# Designing a minibinder against YbeY

The target was the endoribonuclease YbeY from Halorhodospira halophila.

Target sequence: MSELELAFQHVAGASAPEAERVQAWLEPVFEAHGRGGELTVRIVDEDESRALNRDYRGRDKPTNVLSFPCELPPGLPAEAAQILGDLVVCAPVVAREAAEQGKPEADHWAHMLVHGALHLLGYDHEDPAQAERMEAEERRILAALGVPDPYQER

Starting binder: DEDEDFDEFRERILAFIKRLKFRAEIFYYSDASSEFKELMKEFEKAKSRSEYLAIGIRAFELFKEIREEYLKDNLADDDDDD

In silico complex, binder last:
């Protein structure tokens, strides 16, 4: 039985979905992989996104979502496996990208959160075949959530 | 898995401690920086797998306490707007 304990933090000035909506988008991702545990989602403005992206990725610019997995060293208590990781989402970037792509902002939020969550689950291989597998999983989960295929050309 | 490269294990423990400190400070608003600093001083002096593992376990227990305290104040359906 998977249970998702979401710590939701909206610190951005820009608008974002409510915690209940974010929970609903994320639960199927972890349920589909037999995982449960604790996850933080922090909604930030561009300055904080830029600082984290610079410090973590070496890129001094804001980005849509940063995923912070928590790799578990061997030998720790089994309880530690309940740490799913953290997502930092930049609300202004999500809004701008949704406008540029001509899609509802909520659909883009769902995609970014599902995408980030799959990274926390280890979908981070750069092999093209594995990237296609990640995109297929994104489509499957988003379809179940009623969100149109984000990789479909318009 | 516990018989892997010693240097690799040490680095995984270090990364884990740093990740937990980051989580505690950024996401859980904890001022436990002195406790994590003390763990890092012990990490710098450690010389064995068992010492590194013990420090990692202590870091996890410290983080667990921080998270439990946060949840008591904020609950899963957090009503507090920031």
């Amino acid at each position: 039985m998977s249970e998702l304990e979401l710590a939701f933090q909206h610190v951005a000035g820009a608008s974002a979905p409510e915690a209940e909506r974010v929970q609903a988008w994320l639960e199927p991702v972890f349920e589909a992989h037999g995982r449960g545990g604790e996850l933080t989602v922090r909604i930030v403005d561009e300055d904080e996104s830029r600082a984290l992206n610079r410090d973590y990725r070496g890129r001094d610019k804001p980005t849509n979502v940063l995923s912070f997995p928590c790799e578990l060293p061997p030998g720790l208590p089994a309880e530690a496996a309940q740490i799913l990781g953290d997502l930092v989402v930049c609300a202004p970037v999500v809004a701008r990208e949704a406008a540029e792509q001509g899609k509802p902002e909520a659909d883009h939020w769902a995609h970014m959160l599902v995408h980030g969550a799959l990274h926390l689950l280890g979908y981070d291989h750069e092999d093209p075949a594995q990237a296609e597998r990640m995109e297929a999983e994104e489509r499957r989960i988003l379809a179940a959530l009623g969100v149109p295929d984000p990789y479909q050309e318009r | 898995d516990e018989d892997e490269d010693f240097d690799e294990f040490r680095e995984r423990i270090l990364a884990f401690i740093k990740r937990l400190k980051f989580r505690a400070e950024i996401f859980y608003y904890s001022d436990a920086s002195s406790e994590f600093k003390e763990l890092m001083k012990e990490f710098e002096k450690a010389k064995s797998r068992s010492e590194y593992l013990a420090i990692g376990i202590r870091a996890f227990e410290l983080f667990k306490e921080i998270r439990e305290e946060y949840l008591k104040d904020n609950l899963a359906d957090d009503d507090d707007d920031d």

All structures and binding effects described here were predicted by computation, not measured.

## Around the target's Arg42 and its 68–76 loop

The first mutant was I26L. Binder Ile26, in helix 1, hydrogen-bonded through its backbone to target Arg42. The prediction was reduced binding. Leucine packed on target Leu52, but the hydrogen bond disappeared, as did some contacts of binder Arg19 and Arg23. The differently branched side chain may have nudged the helix.

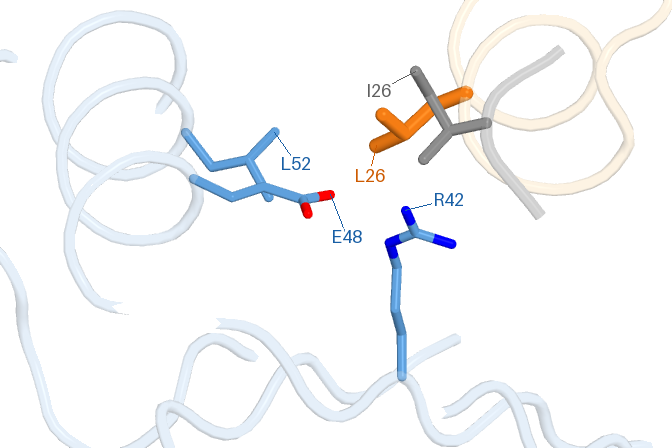
I26L near target Arg42, Glu48 and Leu52, with the old side chain gray, the new one orange and target residues blue. Throughout, dashed lines are the polar contacts of just the one model drawn; a bond that most other predictions lack is treated as absent in the text.

G56L changed a helix 3 glycine that only grazed target Leu76. Predicted affinity was far lower than for the current lead, still the starting design. No reliable pose emerged, so crowding by the added side chain was only a guess.

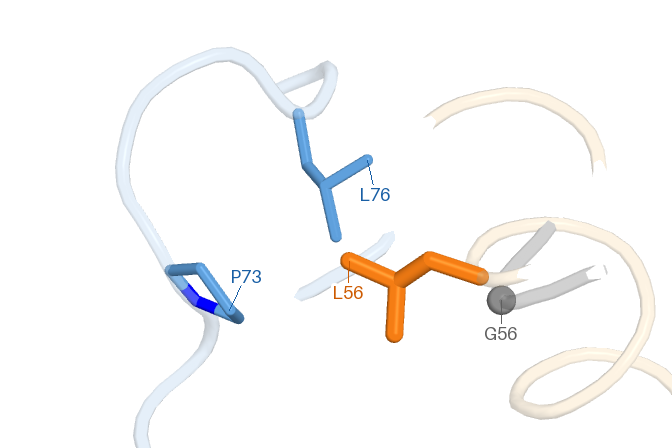
G56L with target Pro73 and Leu76.

R19K replaced a helix 1 arginine that packed on target Phe68 and Cys70 and hydrogen-bonded to the Pro69 backbone. On its own, it appeared to disfavor binding in the model. Lysine held no steady contact, suggesting that arginine's reach and flat guanidinium group mattered beyond its charge.

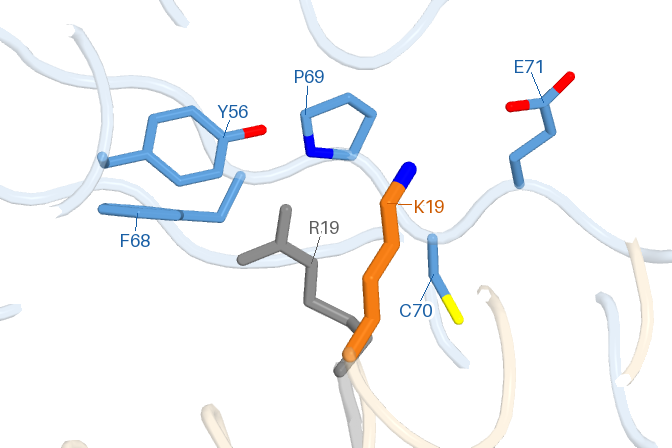
R19K with target Tyr56 and Phe68 through Glu71.

Next came R12K/F22T/A76L. Binder Arg12 packed on target Pro73 and hydrogen-bonded to the Leu72 backbone, binder Phe22 lay against target Leu52 and Phe68, and binder Ala76 had no steady partner. The predicted interaction was greatly weakened. Lysine kept only Pro73, threonine met target Tyr56 instead, and leucine found nothing. Lost aromatic packing and hydrogen bonding were both plausible causes.

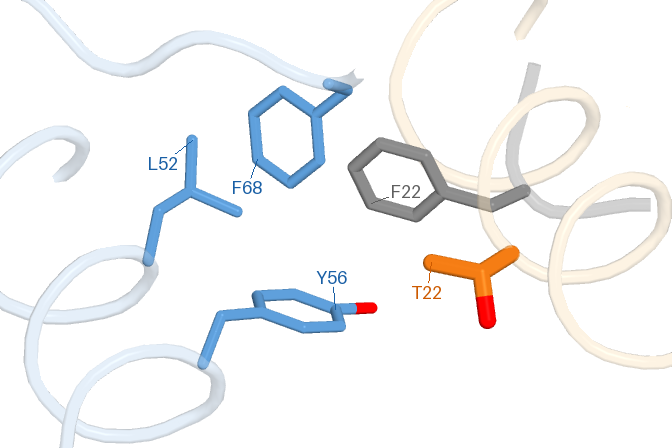
F22T with target Leu52, Tyr56 and Phe68.

A76Q changed that same unengaged loop alanine alone. It was predicted to leave binding about as it was and was not kept. Glutamine also made no steady contact, as expected for a position outside the interface.

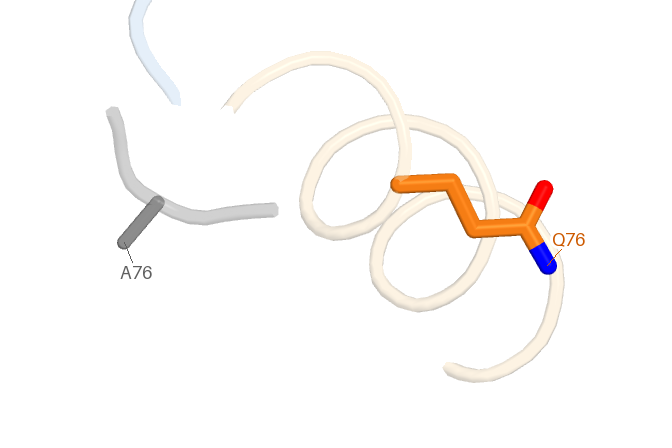
A76Q, with the old binder laid onto the new pose and no target residue close enough to draw.

In I13M/F16L/K64R, binder Ile13 had touched target Pro73, binder Phe16 had covered target Cys70, Leu72, Pro73 and Leu76, and binder Lys64 had formed a salt bridge with target Glu79. Grafting these onto the current lead greatly loosened its predicted grip. The pose shifted, with methionine on target Pro74, leucine on Glu71 and Pro73, and arginine on Ile83. Leucine may have been too small for the hydrophobic patch, though no mutation was tested separately.

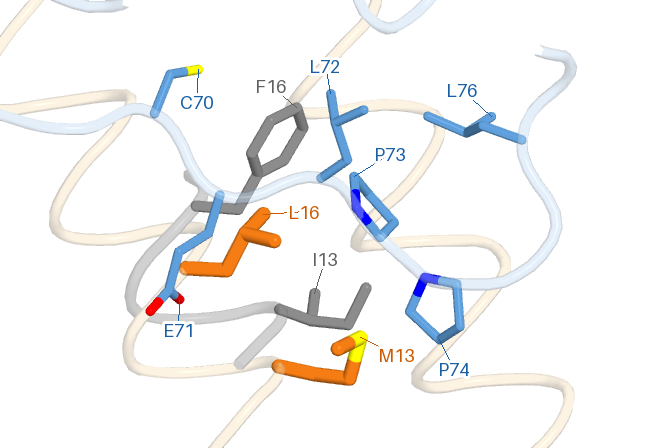
F16L and I13M with target Cys70 through Pro74 and Leu76.

## Around the target's strands

F63H altered a helix 3 phenylalanine that only brushed target Glu38 and Ile83. The prediction was enhanced binding, and this mutant became the current lead. Histidine packed on both residues and hydrogen-bonded to Glu38, while binder Phe60 gained target Pro77. A polar ring probably suited the neighboring carboxylate better than a nonpolar one.

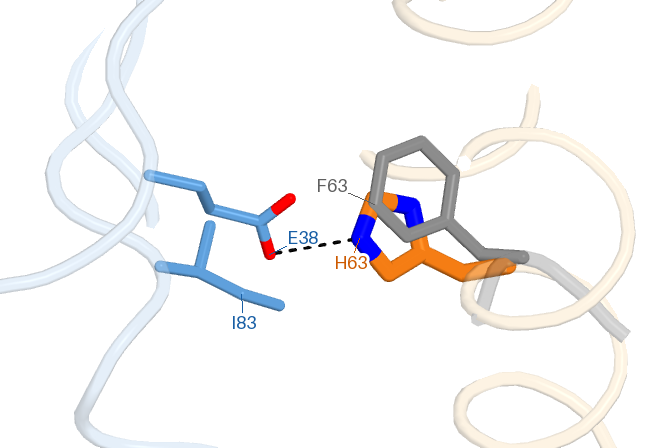
F63H with target Glu38 and Ile83.

R23L/K64Y/Y70N replaced binder Arg23, salt-bridged to target Glu38 and Asp86; binder Lys64, paired with target Glu79; and binder Tyr70, hydrogen-bonded to target Gln9. Predicted affinity was far lower than the current lead's. Leucine merely packed on Asp86, tyrosine grazed Glu38, and asparagine had no steady partner. Removing positive charges from this acidic surface probably contributed.

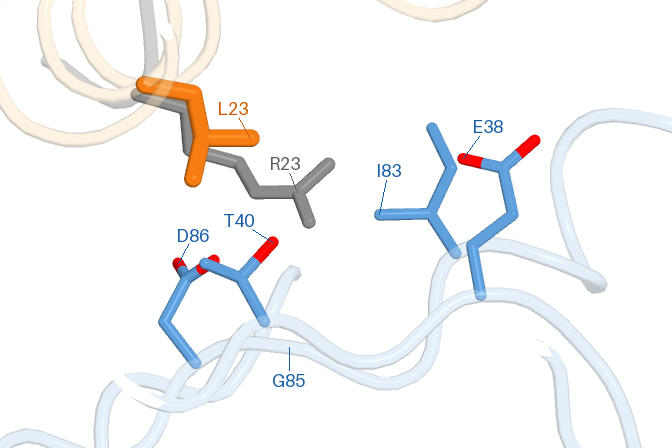
R23L with target Glu38, Thr40, Ile83, Gly85 and Asp86.

R19E/F27Y/Y29K revisited binder Arg19, which held target residues 68–70. Binder Phe27 packed on target Thr40, Arg42, Asp86 and Val88, with a backbone hydrogen bond to Gln9, and binder Tyr29 hydrogen-bonded to Arg42. Together, the mutations appeared to disfavor binding strongly in the model. The new tyrosine kept Phe27's contacts, but glutamate only skimmed the target loop and lysine put a positive charge beside Arg42. The charge changes were therefore the likelier causes.

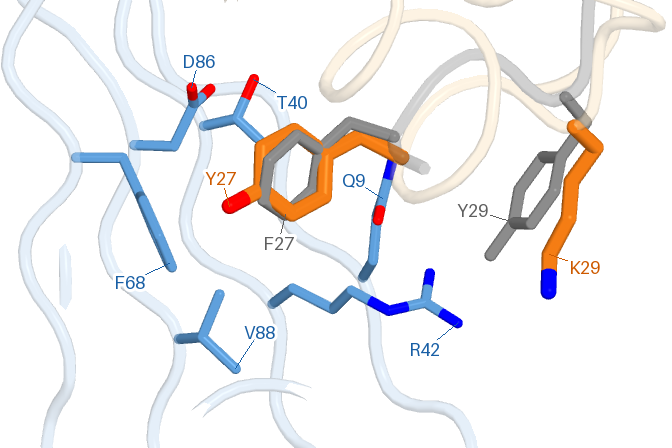
F27Y and Y29K with target Gln9, Thr40, Arg42, Phe68, Asp86 and Val88.

F27Q changed only binder Phe27, the ring lying across those target strands. The modelled interaction was weakened. Glutamine still touched target Thr40 and Arg42 but lost Asp86, Val88 and the hydrogen bond to Gln9. A flexible polar side chain apparently could not cover this surface as a ring did.

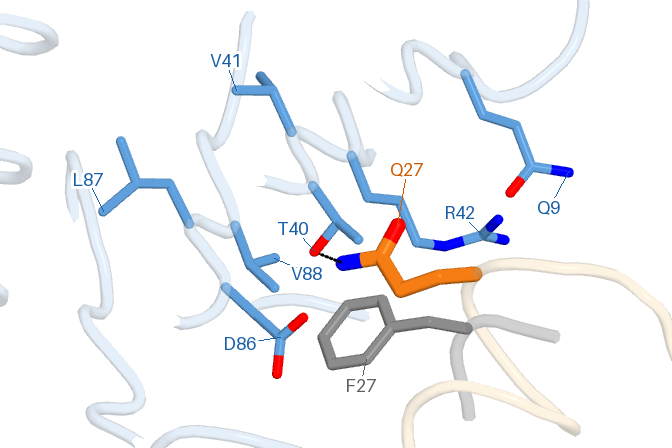
F27Q with target Gln9, Thr40 through Arg42 and Asp86 through Val88.

## Along the face of helix 3

L53Y enlarged a binder leucine resting on target Gly75. It was predicted to weaken binding. Tyrosine added target Leu76, but binder Phe16 lost target Leu72 and binder Ile26 lost its hydrogen bond. The ring may have gained local contact by disturbing the fit of helix 1.

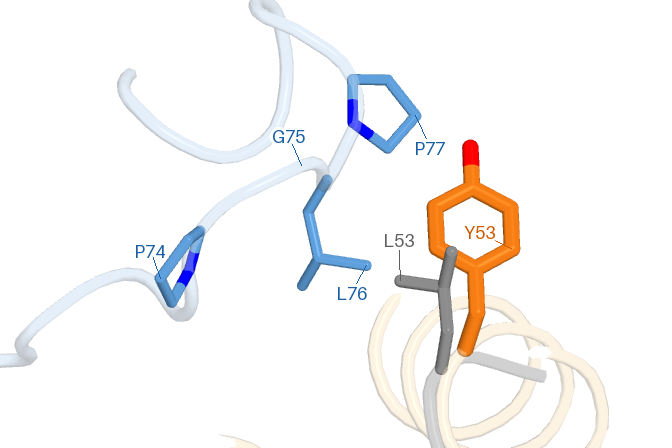
L53Y with target Pro74 through Pro77.

F60L shrank a binder side chain that packed on target Pro77, Glu79, Ala80 and Ile83. Grafting it onto the current lead left the predicted grip about unchanged, and it was not kept. Leucine retained Pro77 and Ala80, which perhaps supplied enough hydrophobic contact. Binder Ile26 lost its hydrogen bond here too, so that bond alone seemed dispensable.

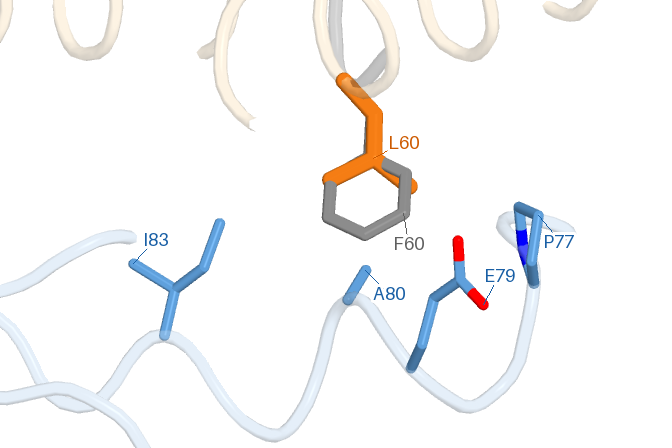
F60L with target Pro77, Glu79, Ala80 and Ile83.

R23Y/G56F/R67H changed binder Arg23, paired with target Glu38 and Asp86; binder Gly56, grazing target Leu76; and binder Arg67, salt-bridged to target Glu5 and Glu38. The prediction was sharply reduced binding. Tyrosine packed on target Thr40, and histidine hydrogen-bonded to both glutamates, but neither formed salt bridges. Phenylalanine reached target Leu72, Leu76 and Ala80, while binder Ile13 and Phe16 lost target Pro73. Lost charge pairing, crowding at the loop, or both could have been responsible.

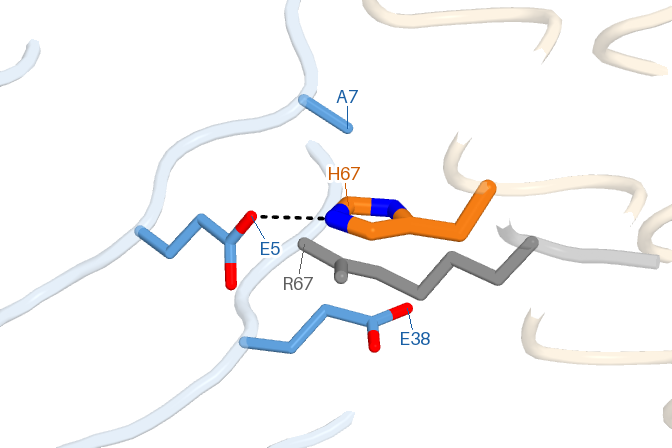
R67H with target Glu5, Ala7 and Glu38.

F60Y/L71K/L75F combined a change at binder Phe60, on target Pro77, Glu79, Ala80 and Ile83, with changes at two binder leucines lacking steady contacts. Predicted affinity was higher, and this mutant became the current lead. Tyrosine kept the old ring's partners, lysine formed a salt bridge with target Glu5, and phenylalanine packed on target Glu5 and Ala7. Extending the interface along that strand probably helped, although no mutation was isolated.

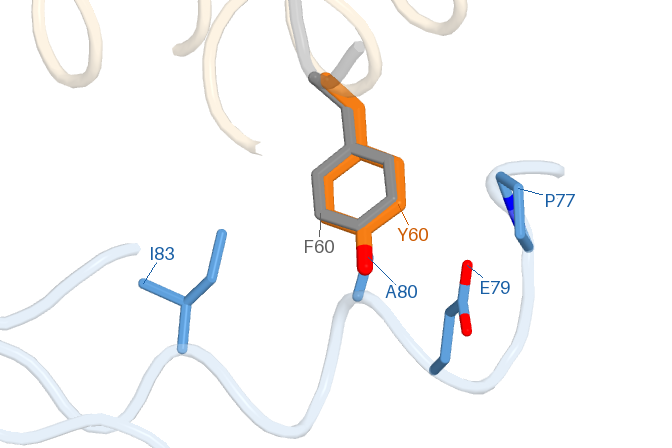
F60Y with target Pro77, Glu79, Ala80 and Ile83.

E4L/Y60F/D82Q reverted binder Tyr60, on that same patch, and replaced two acidic binder residues with no steady partners. As a set, it appeared neutral for predicted binding and was not kept. Leucine reached target Pro74, phenylalanine kept all its site's partners except Pro77, and glutamine found none. The tyrosine hydroxyl thus seemed unimportant, unless the other mutations masked its loss.

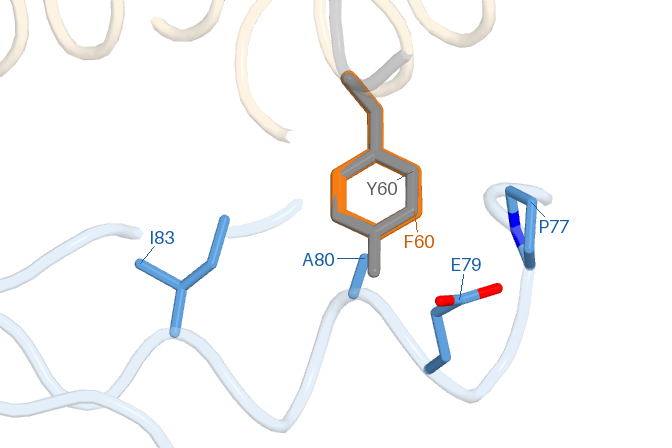
Y60F with target Pro77, Glu79, Ala80 and Ile83.

## Along the face of helix 1

In F16V/F22L/R23I, binder Phe16 had covered the target's Cys70–Leu76 patch, and binder Phe22 had packed on target Tyr56 and Phe68. Binder Arg23 had held target Glu38 and Asp86 by salt bridges and the Glu38 and Gly85 backbones by hydrogen bonds. The predicted interaction was greatly weakened. The pose shifted, leaving valine on target Glu71 and Pro73, leucine on Tyr56, and isoleucine on Tyr56 and Phe68. These smaller aliphatic residues probably replaced neither the rings' coverage nor the charge.

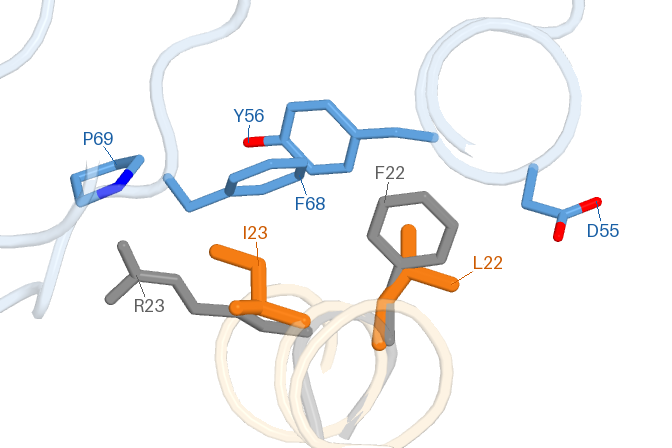
R23I and F22L with target Asp55, Tyr56, Phe68 and Pro69, with the old binder laid onto the new pose.

I26V trimmed binder Ile26, whose backbone hydrogen-bonded to target Arg42. It was predicted to leave binding essentially as it was and was not kept. Valine preserved the bond. Unlike leucine, it shares isoleucine's branching at the beta carbon, which may have maintained the local fit.

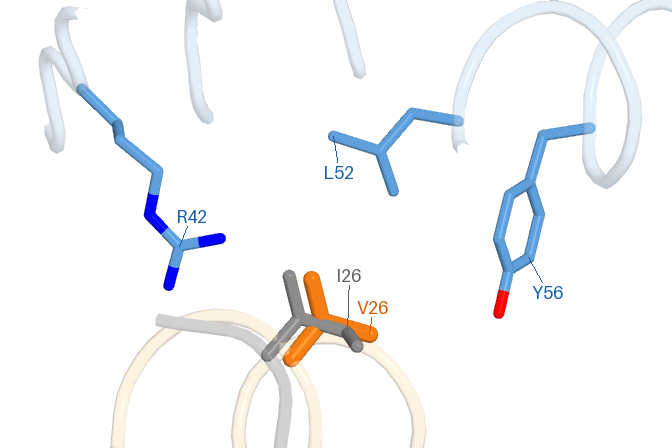
I26V with target Arg42, Leu52 and Tyr56.

## What YbeY wants from a binder

The best design carried F60Y/F63H/L71K/L75F. Its predicted binding was far better than the starting design's, and its interface was modelled with confidence.

Final binder: DEDEDFDEFRERILAFIKRLKFRAEIFYYSDASSEFKELMKEFEKAKSRSEYLAIGIRAYELHKEIREEYKKDNFADDDDDD

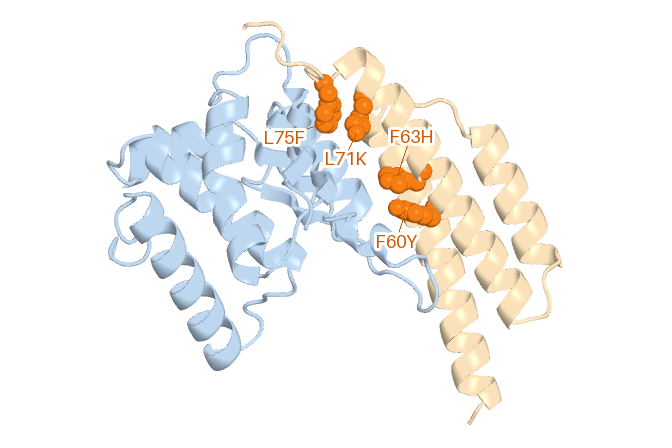
The final complex, with the target pale blue, the binder pale orange and side chains differing from the start as orange spheres.

The predictions favored positive and hydrogen-bonding groups facing the target's acidic residues: binder Arg23 at Glu38 and Asp86, His63 at Glu38, Arg67 at Glu5 and Glu38, Lys64 at Glu79, and Lys71 at Glu5. Binder position 19 preferred arginine to lysine against the target's Phe68–Cys70 stretch.

They also favored aromatic packing: binder Phe27 across the strands, Phe16 on the proline-rich loop, Phe22 on target Tyr56 and Phe68, and Phe75 on target Glu5 and Ala7. Of these rings and polar groups, only positions 19, 27 and 63 were tested singly. Binder position 60 accepted phenylalanine, tyrosine or leucine, and position 26 accepted isoleucine or valine.

The predictions argued against bulk at binder position 56, tyrosine at 53, leucine at 26 and glutamine at 27. With less certainty, they also disfavored removing Arg23, shrinking Phe16 or Phe22, and placing a positive charge beside target Arg42.